# Reading a nanobody interface, one replacement at a time

The target is a transcriptional regulator of the Rrf2 family from Flammeovirgaceae, possibly just one domain of it. The binder is a nanobody, a single antibody domain that usually grips with three loops, CDR1 to CDR3. Every structure and outcome here is computed; nobody has measured any of them.

Target sequence: MKSSKFIVATHLMTILALNQGKKVTSAEIAWSINTNPVLVRKLISLLKKRNLVVSEVGADGGNKLAKKAFEITLLDIYNAIESGAVFQKPYGKINIECVIARNIMPVLDHHFNKAQLAMLGELSKTSLQTVSLEIIQSEKLKMR

Starting design: EVQLVESGGGLVQAGGSLRLSCVASGIIYSGTLMAWYRQPPGNERDWVATILYQYLEYADSVKGRFTVSRDNAKNTLYLQMNSLEPEDTATYYCWDSLRQIWGQGTLVTVSS

Computed backbone of the complex, before any changes:
């Protein structure tokens, strides 16, 4: 299955955003998400490389956002976590005697690149702050 | 079953302060959205304040005067109300979003 790392990373980032600068341990994050602590630490490492999270070790250690939630987009998180092309090239040798086989990837590349750029464009429009506030609003609308 | 019990209401003169408590009979987690609402006499229930982790949100009418906080070790949600006005007169309720439950309410009366 294509990884759910982007969603888990966004969930992790939302916890940090809602803690408003109070540091949160990797163990607390893993418990809250109900996920593998090894995965949480890996995602934190990736997010730190992109200057989205800062961490301290020790008794008073933990994780927090490196910048304000309104300065972080879903695209920033996506770029920190996901790599490589969205569409995978066919495995193995191409049947060069088949006109479709030898032409399909060059023909599709333009269309796939356009689709990928549109997706990345949409992710760039939404901040972590917006996601955090929408979650709060969604929970409040459940009041009956 | 978990229940919420508000206390700390009473009669207070304008300009005074009160601290409301909402004690849960079950565990409160930081990742649970909790809120204070109030129902003025003869009116609908109005939102007052929300807490989720360290995120705090207030209705414009109480901003700067009221403070919501939570003590998870005591399973208690607090509302500190300062500079009370007669318009703050209402029954105050706490709400737990996880369990979709309300407390019984505590009456606050602010006299002029």
């Amino acid at each position: 299955m294509k990884s759910s790392k982007f969603i888990v990373a966004t969930h992790l980032m939302t916890i940090l955003a809602l803690n408003q600068g109070k540091k949160v341990t990797s163990a607390e994050i893993a418990w809250s998400i109900n996920t593998n602590p090894v995965l949480v630490r890996k995602l934190i490492s990736l997010l730190k490389k992109r200057n989205l999270v800062v961490s301290e070790v020790g008794a008073d250690g933990g994780n927090k956002l490196a910048k304000k939630a309104f300065e972080i987009t879903l695209l920033d998180i996506y770029n920190a976590i996901e790599s490589g092309a969205v569409f995978q090239k066919p495995y193995g040798k191409i049947n060069i005697e088949c006109v479709i086989a030898r032409n399909i990837m060059p023909v599709l590349d333009h269309h796939f690149n356009k689709a990928q750029l549109a997706m990345l464009g949409e992710l760039s429009k939404t901040s972590l702050q917006t996601v955090s506030l929408e979650i709060i609003q969604s929970e409040k609308l459940k009041m009956r | 079953e978990v229940q919420l019990v508000e206390s700390g209401g009473g009669l207070v003169q304008a300009g005074g302060s009160l601290r409301l408590s909402c004690v849960a009979s079950g565990i409160i987690y930081s990742g649970t959205l909790m809120a204070w609402y109030r129902q003025p006499p003869g009116n609908e229930r109005d939102w007052v304040a929300t807490i989720l982790y360290q995120y705090l949100e207030y209705a414009d009418s109480v901003k700067g005067r009221f403070t919501v906080s939570r003590d998870n070790a005591k399973n208690t949600l607090y509302l500190q109300m300062n500079s009370l006005e007669p318009e703050d007169t209402a029954t105050y309720y706490c709400w737990d979003s996880l369990r979709q439950i309300w407390g019984q309410g505590t009456l606050v009366t602010v006299s002029s």

Numbers simply count along each chain shown, not along an antibody numbering scheme.

In the starting model, CDR1 places Y29 against the target's W31 and L33 against its I136 and E139. In CDR2, L52 touches L18, Y53 covers I15, L18 and N19, and Q54 reaches N19, Q20 and K22. Y55 rests on L18, L133 and I136, and both Q54 and Y55 pair backbone to backbone with L18. E57 forms a salt bridge with K140. In CDR3, W95 meets M143, S97 hydrogen-bonds to E139 and Q100 lies against K142. Framework residues Y37 and W102 also touch M143.

Each design below changes the working design, the best so far. Try to guess each outcome before reading on.

## Y53E, Y55K and E57Q

Three CDR2 residues change together. Y53 covers the target's I15, L18 and N19, Y55 sits on L18, L133 and I136, and E57 pairs with K140. If these replacements went into the binder, would the complex be more or less stable?

Result: Much less stable, by prediction, so the starting design remains the working design. The model can't place this variant reliably, which leaves no new contacts to read. One likely factor is E57Q, since a neutral Q cannot form a salt bridge with K140.

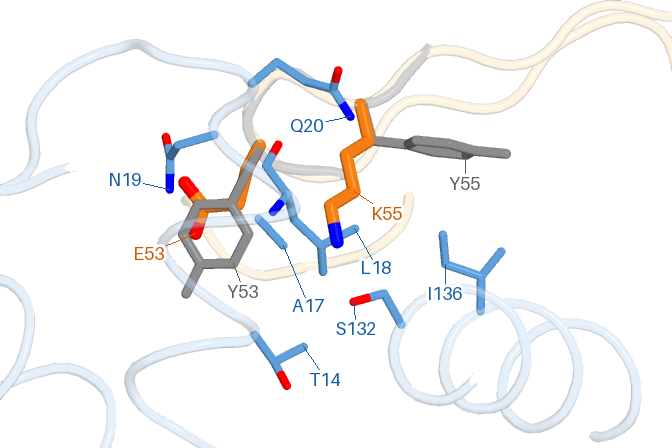
Y53E and Y55K laid onto the earlier design's pose, with target residues including L18, N19 and I136; the old side chains are gray, the new ones orange and the target's residues blue. Throughout, dashed lines are the polar contacts of just the one model drawn; the discussion ignores those that don't recur across predictions.

## Y53R, Y55F and E57L

The same three positions change again, from the same starting contacts: Y53 on I15, L18 and N19, Y55 on L18, L133 and I136, E57 with K140. Which way does predicted binding to the target move?

Result: Sharply downward, and the working design is unchanged. Again there is no trustworthy placement to inspect. L57 has no charge to offer K140, which may contribute, but the three replacements can't be separated.

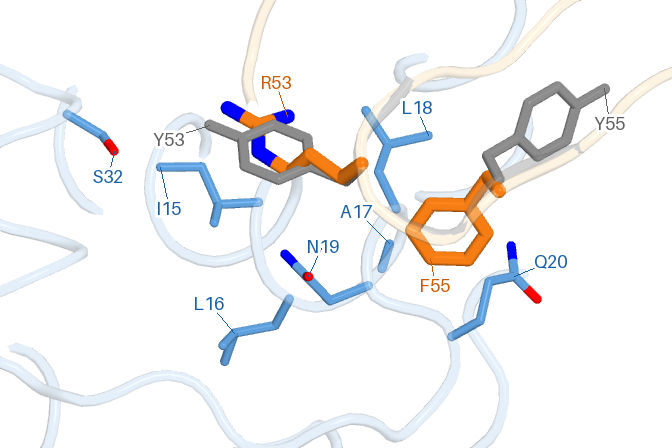
Y55F and Y53R laid onto the earlier design's pose, near target residues I15, L18 and N19.

## L52I, Y55R and L98E

L52 touches the target's L18. Y55 lies on L18, L133 and I136, and its backbone pairs with L18. L98, in CDR3, only grazes E139. Does this set of replacements weaken predicted binding?

Result: Yes, by a wide margin, and none of the three is kept. The new contacts can't be read with any confidence. L98E probably hurts, because it brings a negative charge close to the target's negative E139.

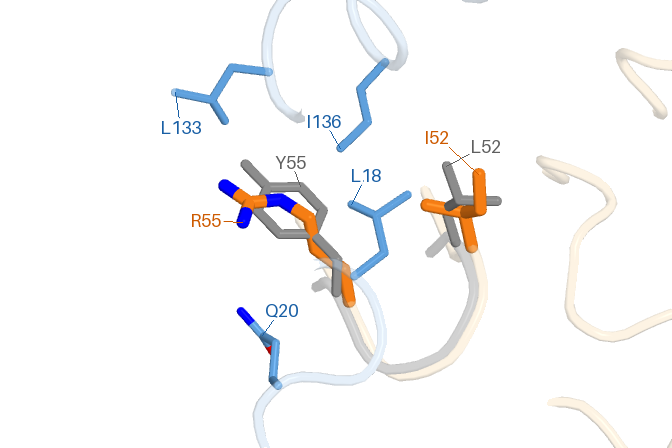
Y55R and L52I beside target residues L18, Q20, L133 and I136.

## Y55W and S97L

Y55 has the L18, L133 and I136 contacts described above. S97 hydrogen-bonds to the target's E139 and rests against it. Is this pair something to regret ordering, going by predicted binding?

Result: Probably, as binding is predicted to be far worse. The working design carries on without them. The variant's pose is too uncertain to interpret, but L97 has no polar group in its side chain to hydrogen-bond with E139, a plausible part of the loss.

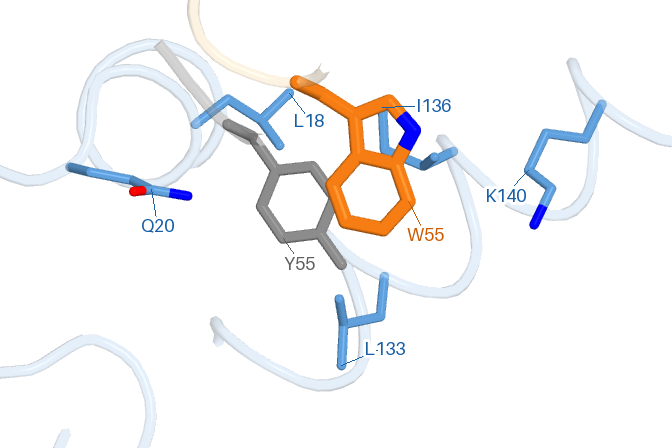
Y55W near target residues L18, L133, I136 and K140.

## L33M, L52I and Y53V

All three are swaps to another hydrophobic residue or, at Y53, from an aromatic one. L33 touches the target's I136 and E139, L52 touches L18, and Y53 covers I15, L18 and N19. Would this variant be preferred over the working design for engaging the target?

Result: No, the working design is predicted to bind far better, and it stays. No dependable pose shows what the new side chains do. V53 is much smaller than Y53 and lacks its ring, so it likely covers less of the target.

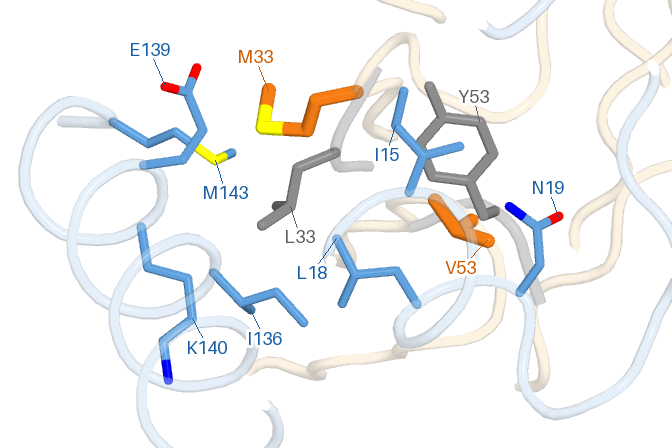
Y53V and L33M with target residues including I15, L18, I136 and M143.

## Y55D and W95T

Y55 sits among the target's L18, L133 and I136, while W95, in CDR3, lies against M143. With both replaced, would the complex be more or less stable?

Result: Much less stable, according to the prediction, so both replacements are dropped. The modelled placement is not firm enough to give new contacts. T95 is small and has no aromatic ring, so it probably gives up much of what W95 offers M143.

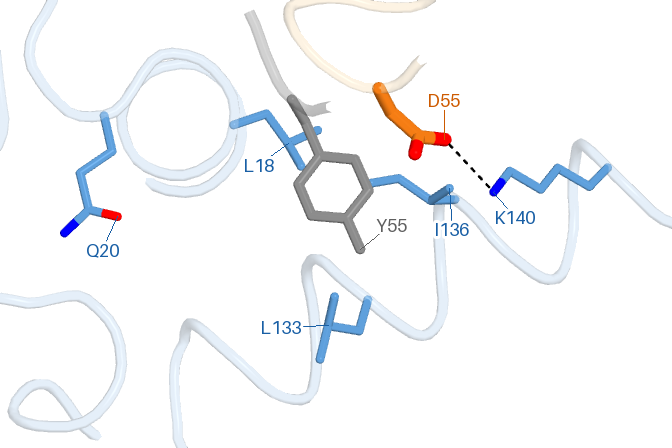
Y55D near target residues L18, L133, I136 and K140.

## Y29F, Y55H and S97P

Y29 touches the target's W31, Y55 holds its place over L18, L133 and I136, and S97 hydrogen-bonds to E139. What direction does predicted binding take when all three change?

Result: Steeply downward, and the working design is still the starting one. No reliable contacts emerge for F29, H55 or P97. The side chain of P97 cannot hydrogen-bond to E139, which may matter here; the other two replacements can't be judged from this result.

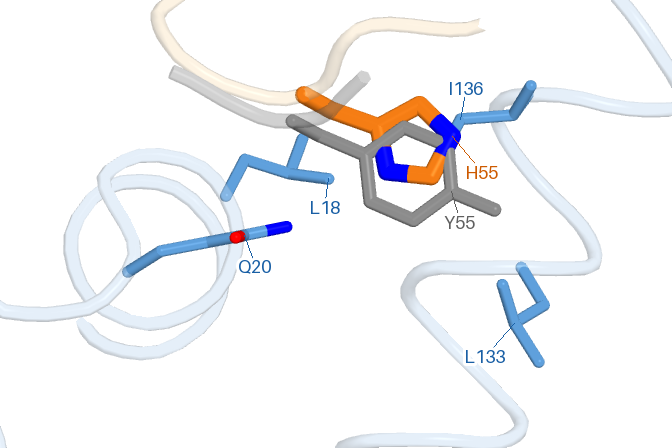
Y55H beside target residues L18, Q20, L133 and I136.

## Y55H and S97N

H appears at 55 once more, this time with N at 97. The residues being replaced are Y55, on the target's L18, L133 and I136, and S97, bonded to E139. Does the pair weaken predicted binding?

Result: No, it is predicted to strengthen it, and both replacements are carried forward. H55 keeps the backbone pairing with L18 and still touches I136. N97 hydrogen-bonds to both the side chain and the backbone of E139, and also reaches K142 and M143. Nearby, L33 gains M143, and Y37 and W95 now meet R144, while L52 loses L18 and W95 and W102 lose M143. The extra polar bonding by N97 is a likely reason for the gain, though H55 changes alongside it.

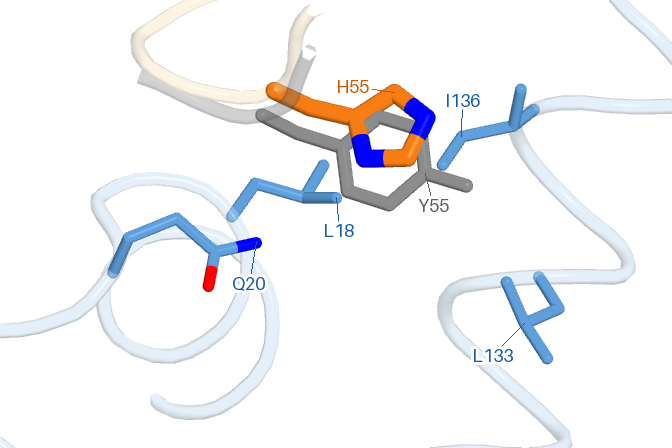
Y55H beside target residues L18, Q20, L133 and I136.

## L33D, A35K and Q54T

In the working design, L33 touches the target's E139 and M143, and A35 just brushes M143. Q54 reaches N19, Q20 and K22 and pairs through its backbone with L18. Are these replacements ones to regret ordering?

Result: Probably, since predicted binding falls a long way. The design with H55 and N97 stays in place. The pose is too doubtful to show new contacts. D33 would put a negative charge near the target's negative E139, a likely source of repulsion.

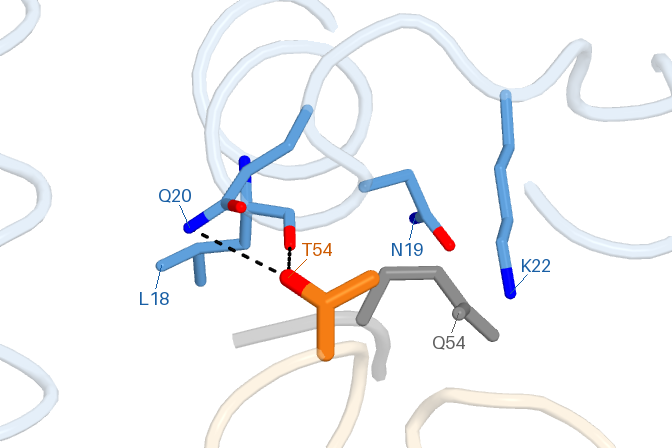
Q54T near target residues L18, N19, Q20 and K22.

## Y29K, S30R and Y53W

Y29 rests on the target's W31, its neighbor S30 barely reaches E28, and Y53 covers I15, L18 and N19. Would a binder with all three replaced be preferred over the working design?

Result: Yes, it is predicted to bind better, and all three replacements are kept. K29 still touches W31. R30 forms a salt bridge with E28 and a hydrogen bond to N19. W53 keeps its three earlier partners and adds W31 and S32, while Q54 loses Q20. Opposite charges at R30 and E28, along with the larger aromatic surface of W53, probably help, but their shares are unknown.

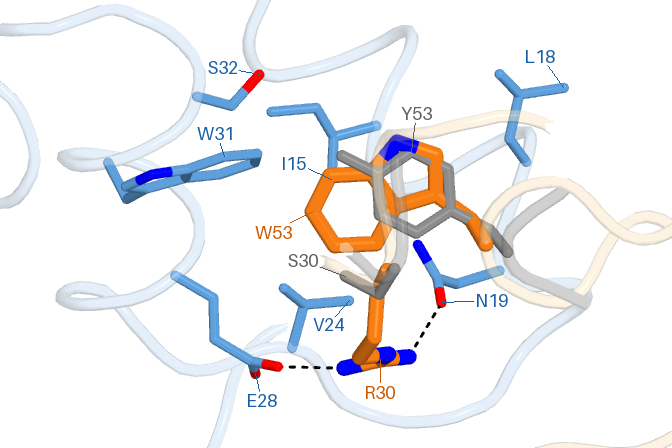
Y53W and S30R with target residues including I15, N19, E28 and W31.

## G31L, W53M and Q54N

G31 makes only slight contact with the target's W31. W53 covers I15, L18, N19, W31 and S32, and Q54 touches N19 and K22 while its backbone pairs with L18. If these replacements went in, would the complex be more or less stable?

Result: Much less stable, by prediction, so the working design keeps G31, W53 and Q54. L31 does gain I15, E28 and W31. M53, however, holds only I15 and N19 and adds V24, and N54 bonds to N19 but loses the backbone pairing with L18. Losing the broad aromatic surface of W53 is a likely cost that L31 doesn't repay.

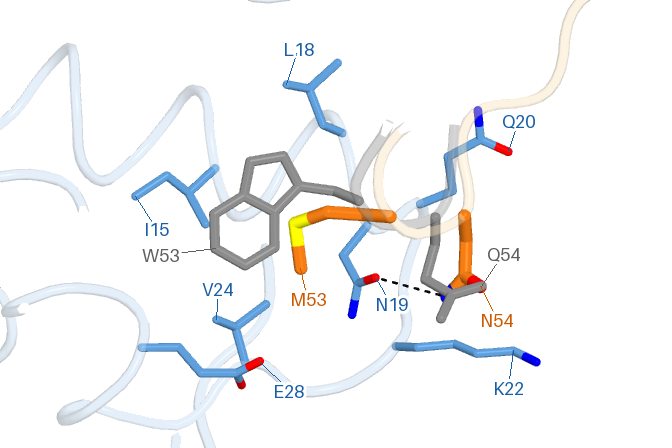
W53M and Q54N with target residues including I15, L18, N19 and V24.

## G31S and T50N

Both residues sit at the edge of the interface: G31 has slight contact with the target's W31, and T50 has slight contact with M143. Which way does predicted binding move?

Result: Strongly downward, and neither replacement is adopted. Yet the contacts hardly change. S31 still only skims W31, and N50 lightly touches K140 and M143. Q54 regains Q20, while R30 loses its hydrogen bond to N19. These shifts don't explain so large a drop.

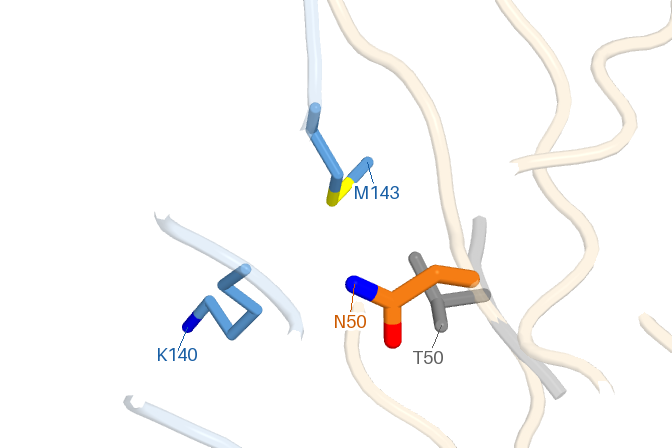
T50N beside target residues K140 and M143.

## R30H, G31L and W53S

R30 bonds to the target's N19 and forms a salt bridge with E28. G31 lies lightly near W31, and W53 spans I15, L18, N19, W31 and S32. Does changing all three weaken predicted binding?

Result: Yes, heavily, and the working design holds. The new arrangement can't be modelled with confidence. S53 is small and has no ring, so it very likely leaves much of the surface under W53 uncovered.

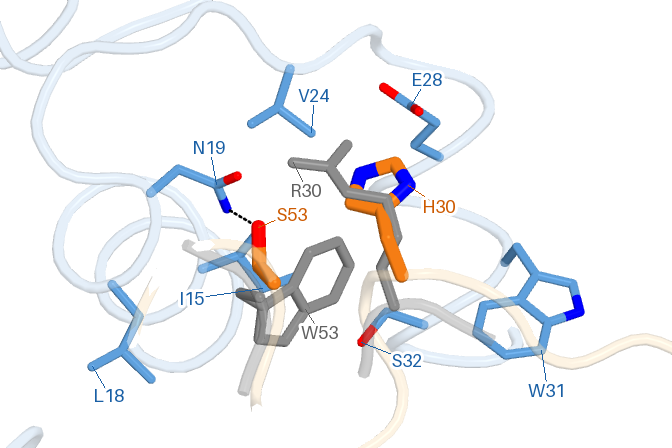
W53S and R30H with target residues including I15, N19, E28 and W31.

## K29S, Q54R and N97S

K29 touches the target's W31. Q54 reaches N19 and K22 and pairs with L18 through its backbone. N97 hydrogen-bonds to the side chain of E139 and to the backbones of E139 and M143. Going by predicted binding, is this set one to regret ordering?

Result: Probably; binding is predicted to be worse, though the drop is smaller than for many designs above. The working design is unchanged. S29 still touches W31, and R54 keeps the L18 pairing, bonds to N19 and gains a bond from its own backbone to Q20. S97 keeps only the bond to the E139 side chain. L52 regains L18 and W95 and W102 regain M143, while R30 loses its bond to N19, L33 loses M143 and Y37 loses R144. The lost backbone bonds of N97 may weigh most, but this is uncertain.

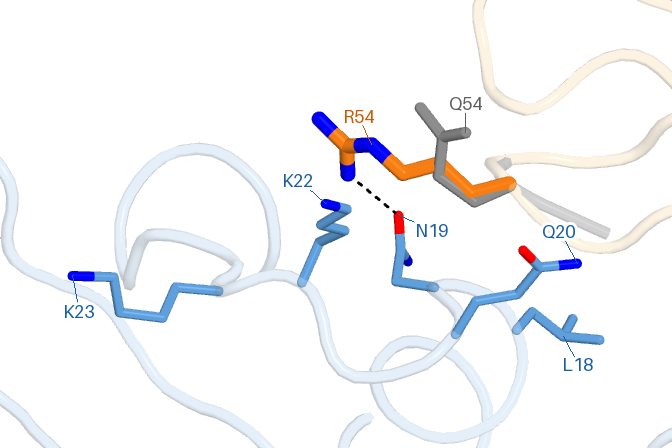
Q54R near target residues L18, N19, Q20, K22 and K23.

## L33T and W95Q

L33 touches the target's E139 and M143, and W95 lies against R144. Would a binder with this more polar pair be preferred over the working design?

Result: No, the working design is predicted to bind far better, and it stays. T33 does hydrogen-bond to E139, but it loses M143. Q95 finds no lasting partner on the target, N97 loses its bonds to E139 and Y37 loses R144. New contacts from R30 to the K23 backbone, T50 to M143 and W53 to V24 don't make up for this. Giving up the aromatic surface of W95 is a likely cause.

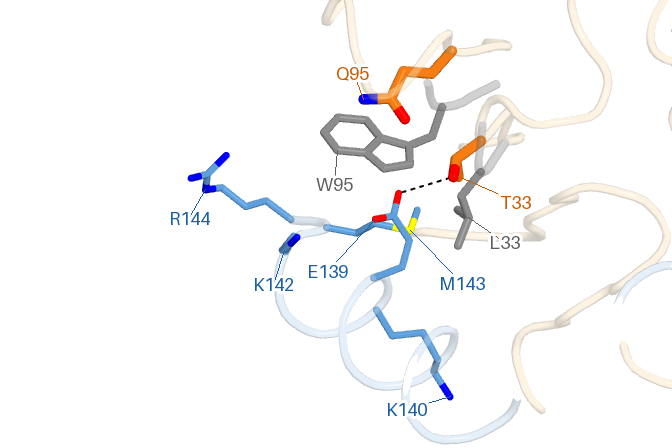
L33T and W95Q with target residues including E139, K142, M143 and R144.

## R30K and G31S

R30 bonds to the target's N19 and forms a salt bridge with E28, while G31 makes faint contact with W31. One positive residue replaces another, and a small one replaces the smallest. Would the complex be more or less stable?

Result: Much less stable, by prediction, and both replacements are left out. K30 keeps the salt bridge with E28 but loses N19, and its positive charge now lies close to the target's positive K22. S31 settles against W31 and Q54 regains Q20, while W53 loses S32 and N97 loses K142. Repulsion between K30 and K22 may be part of the cost.

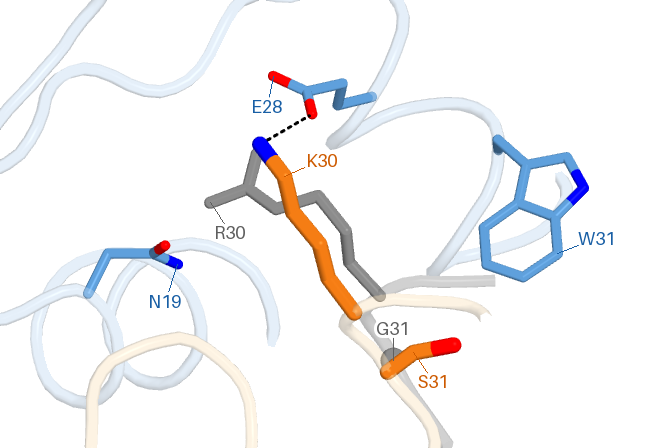
R30K and G31S near target residues N19, E28 and W31.

## Where the working design ends up

The best design overall is the starting nanobody with Y29K, S30R, Y53W, Y55H and S97N. It is predicted to bind better than the start, and its modelled interface earns moderate confidence.

Best design: EVQLVESGGGLVQAGGSLRLSCVASGIIKRGTLMAWYRQPPGNERDWVATILWQHLEYADSVKGRFTVSRDNAKNTLYLQMNSLEPEDTATYYCWDNLRQIWGQGTLVTVSS

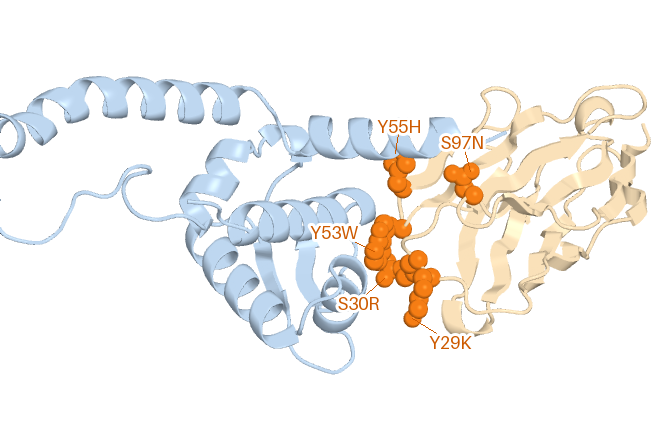
The whole final complex, with the target pale blue, the binder pale orange and the side chains that differ from the start shown as orange spheres.

## What this target wants from a binder

The predictions favor a broad aromatic residue at 53, over the target's I15, L18 and N19. Y works there, W appears in the best design, and E, R, V, M and S all occur in designs that lose. At 95 they favor keeping W near M143 and R144, as both T and Q sit in losing designs.

Charge and polarity matter at the edges. R30 suits the target's E28 and N19, and neither H nor K replaces it successfully in the sets tried. E57 suits K140, and both neutral substitutes occur in losing designs. At 97, a small polar residue that can hydrogen-bond to E139 fits best, with N favored over S; L and P fare badly in company. Negative charge near E139 is best avoided, as L33D and L98E suggest.

Other positions look best left alone. L33, L52 and Q54 are never replaced to advantage, and G31 loses as either L or S. Position 55 accepts Y, or H alongside N97, but H also appears in a losing set.

Nearly all these replacements came in groups, so each lesson is a lean, not a proof. A new contact alone is also a poor guide: L31, R54 and T33 all gain contacts in designs predicted to bind worse.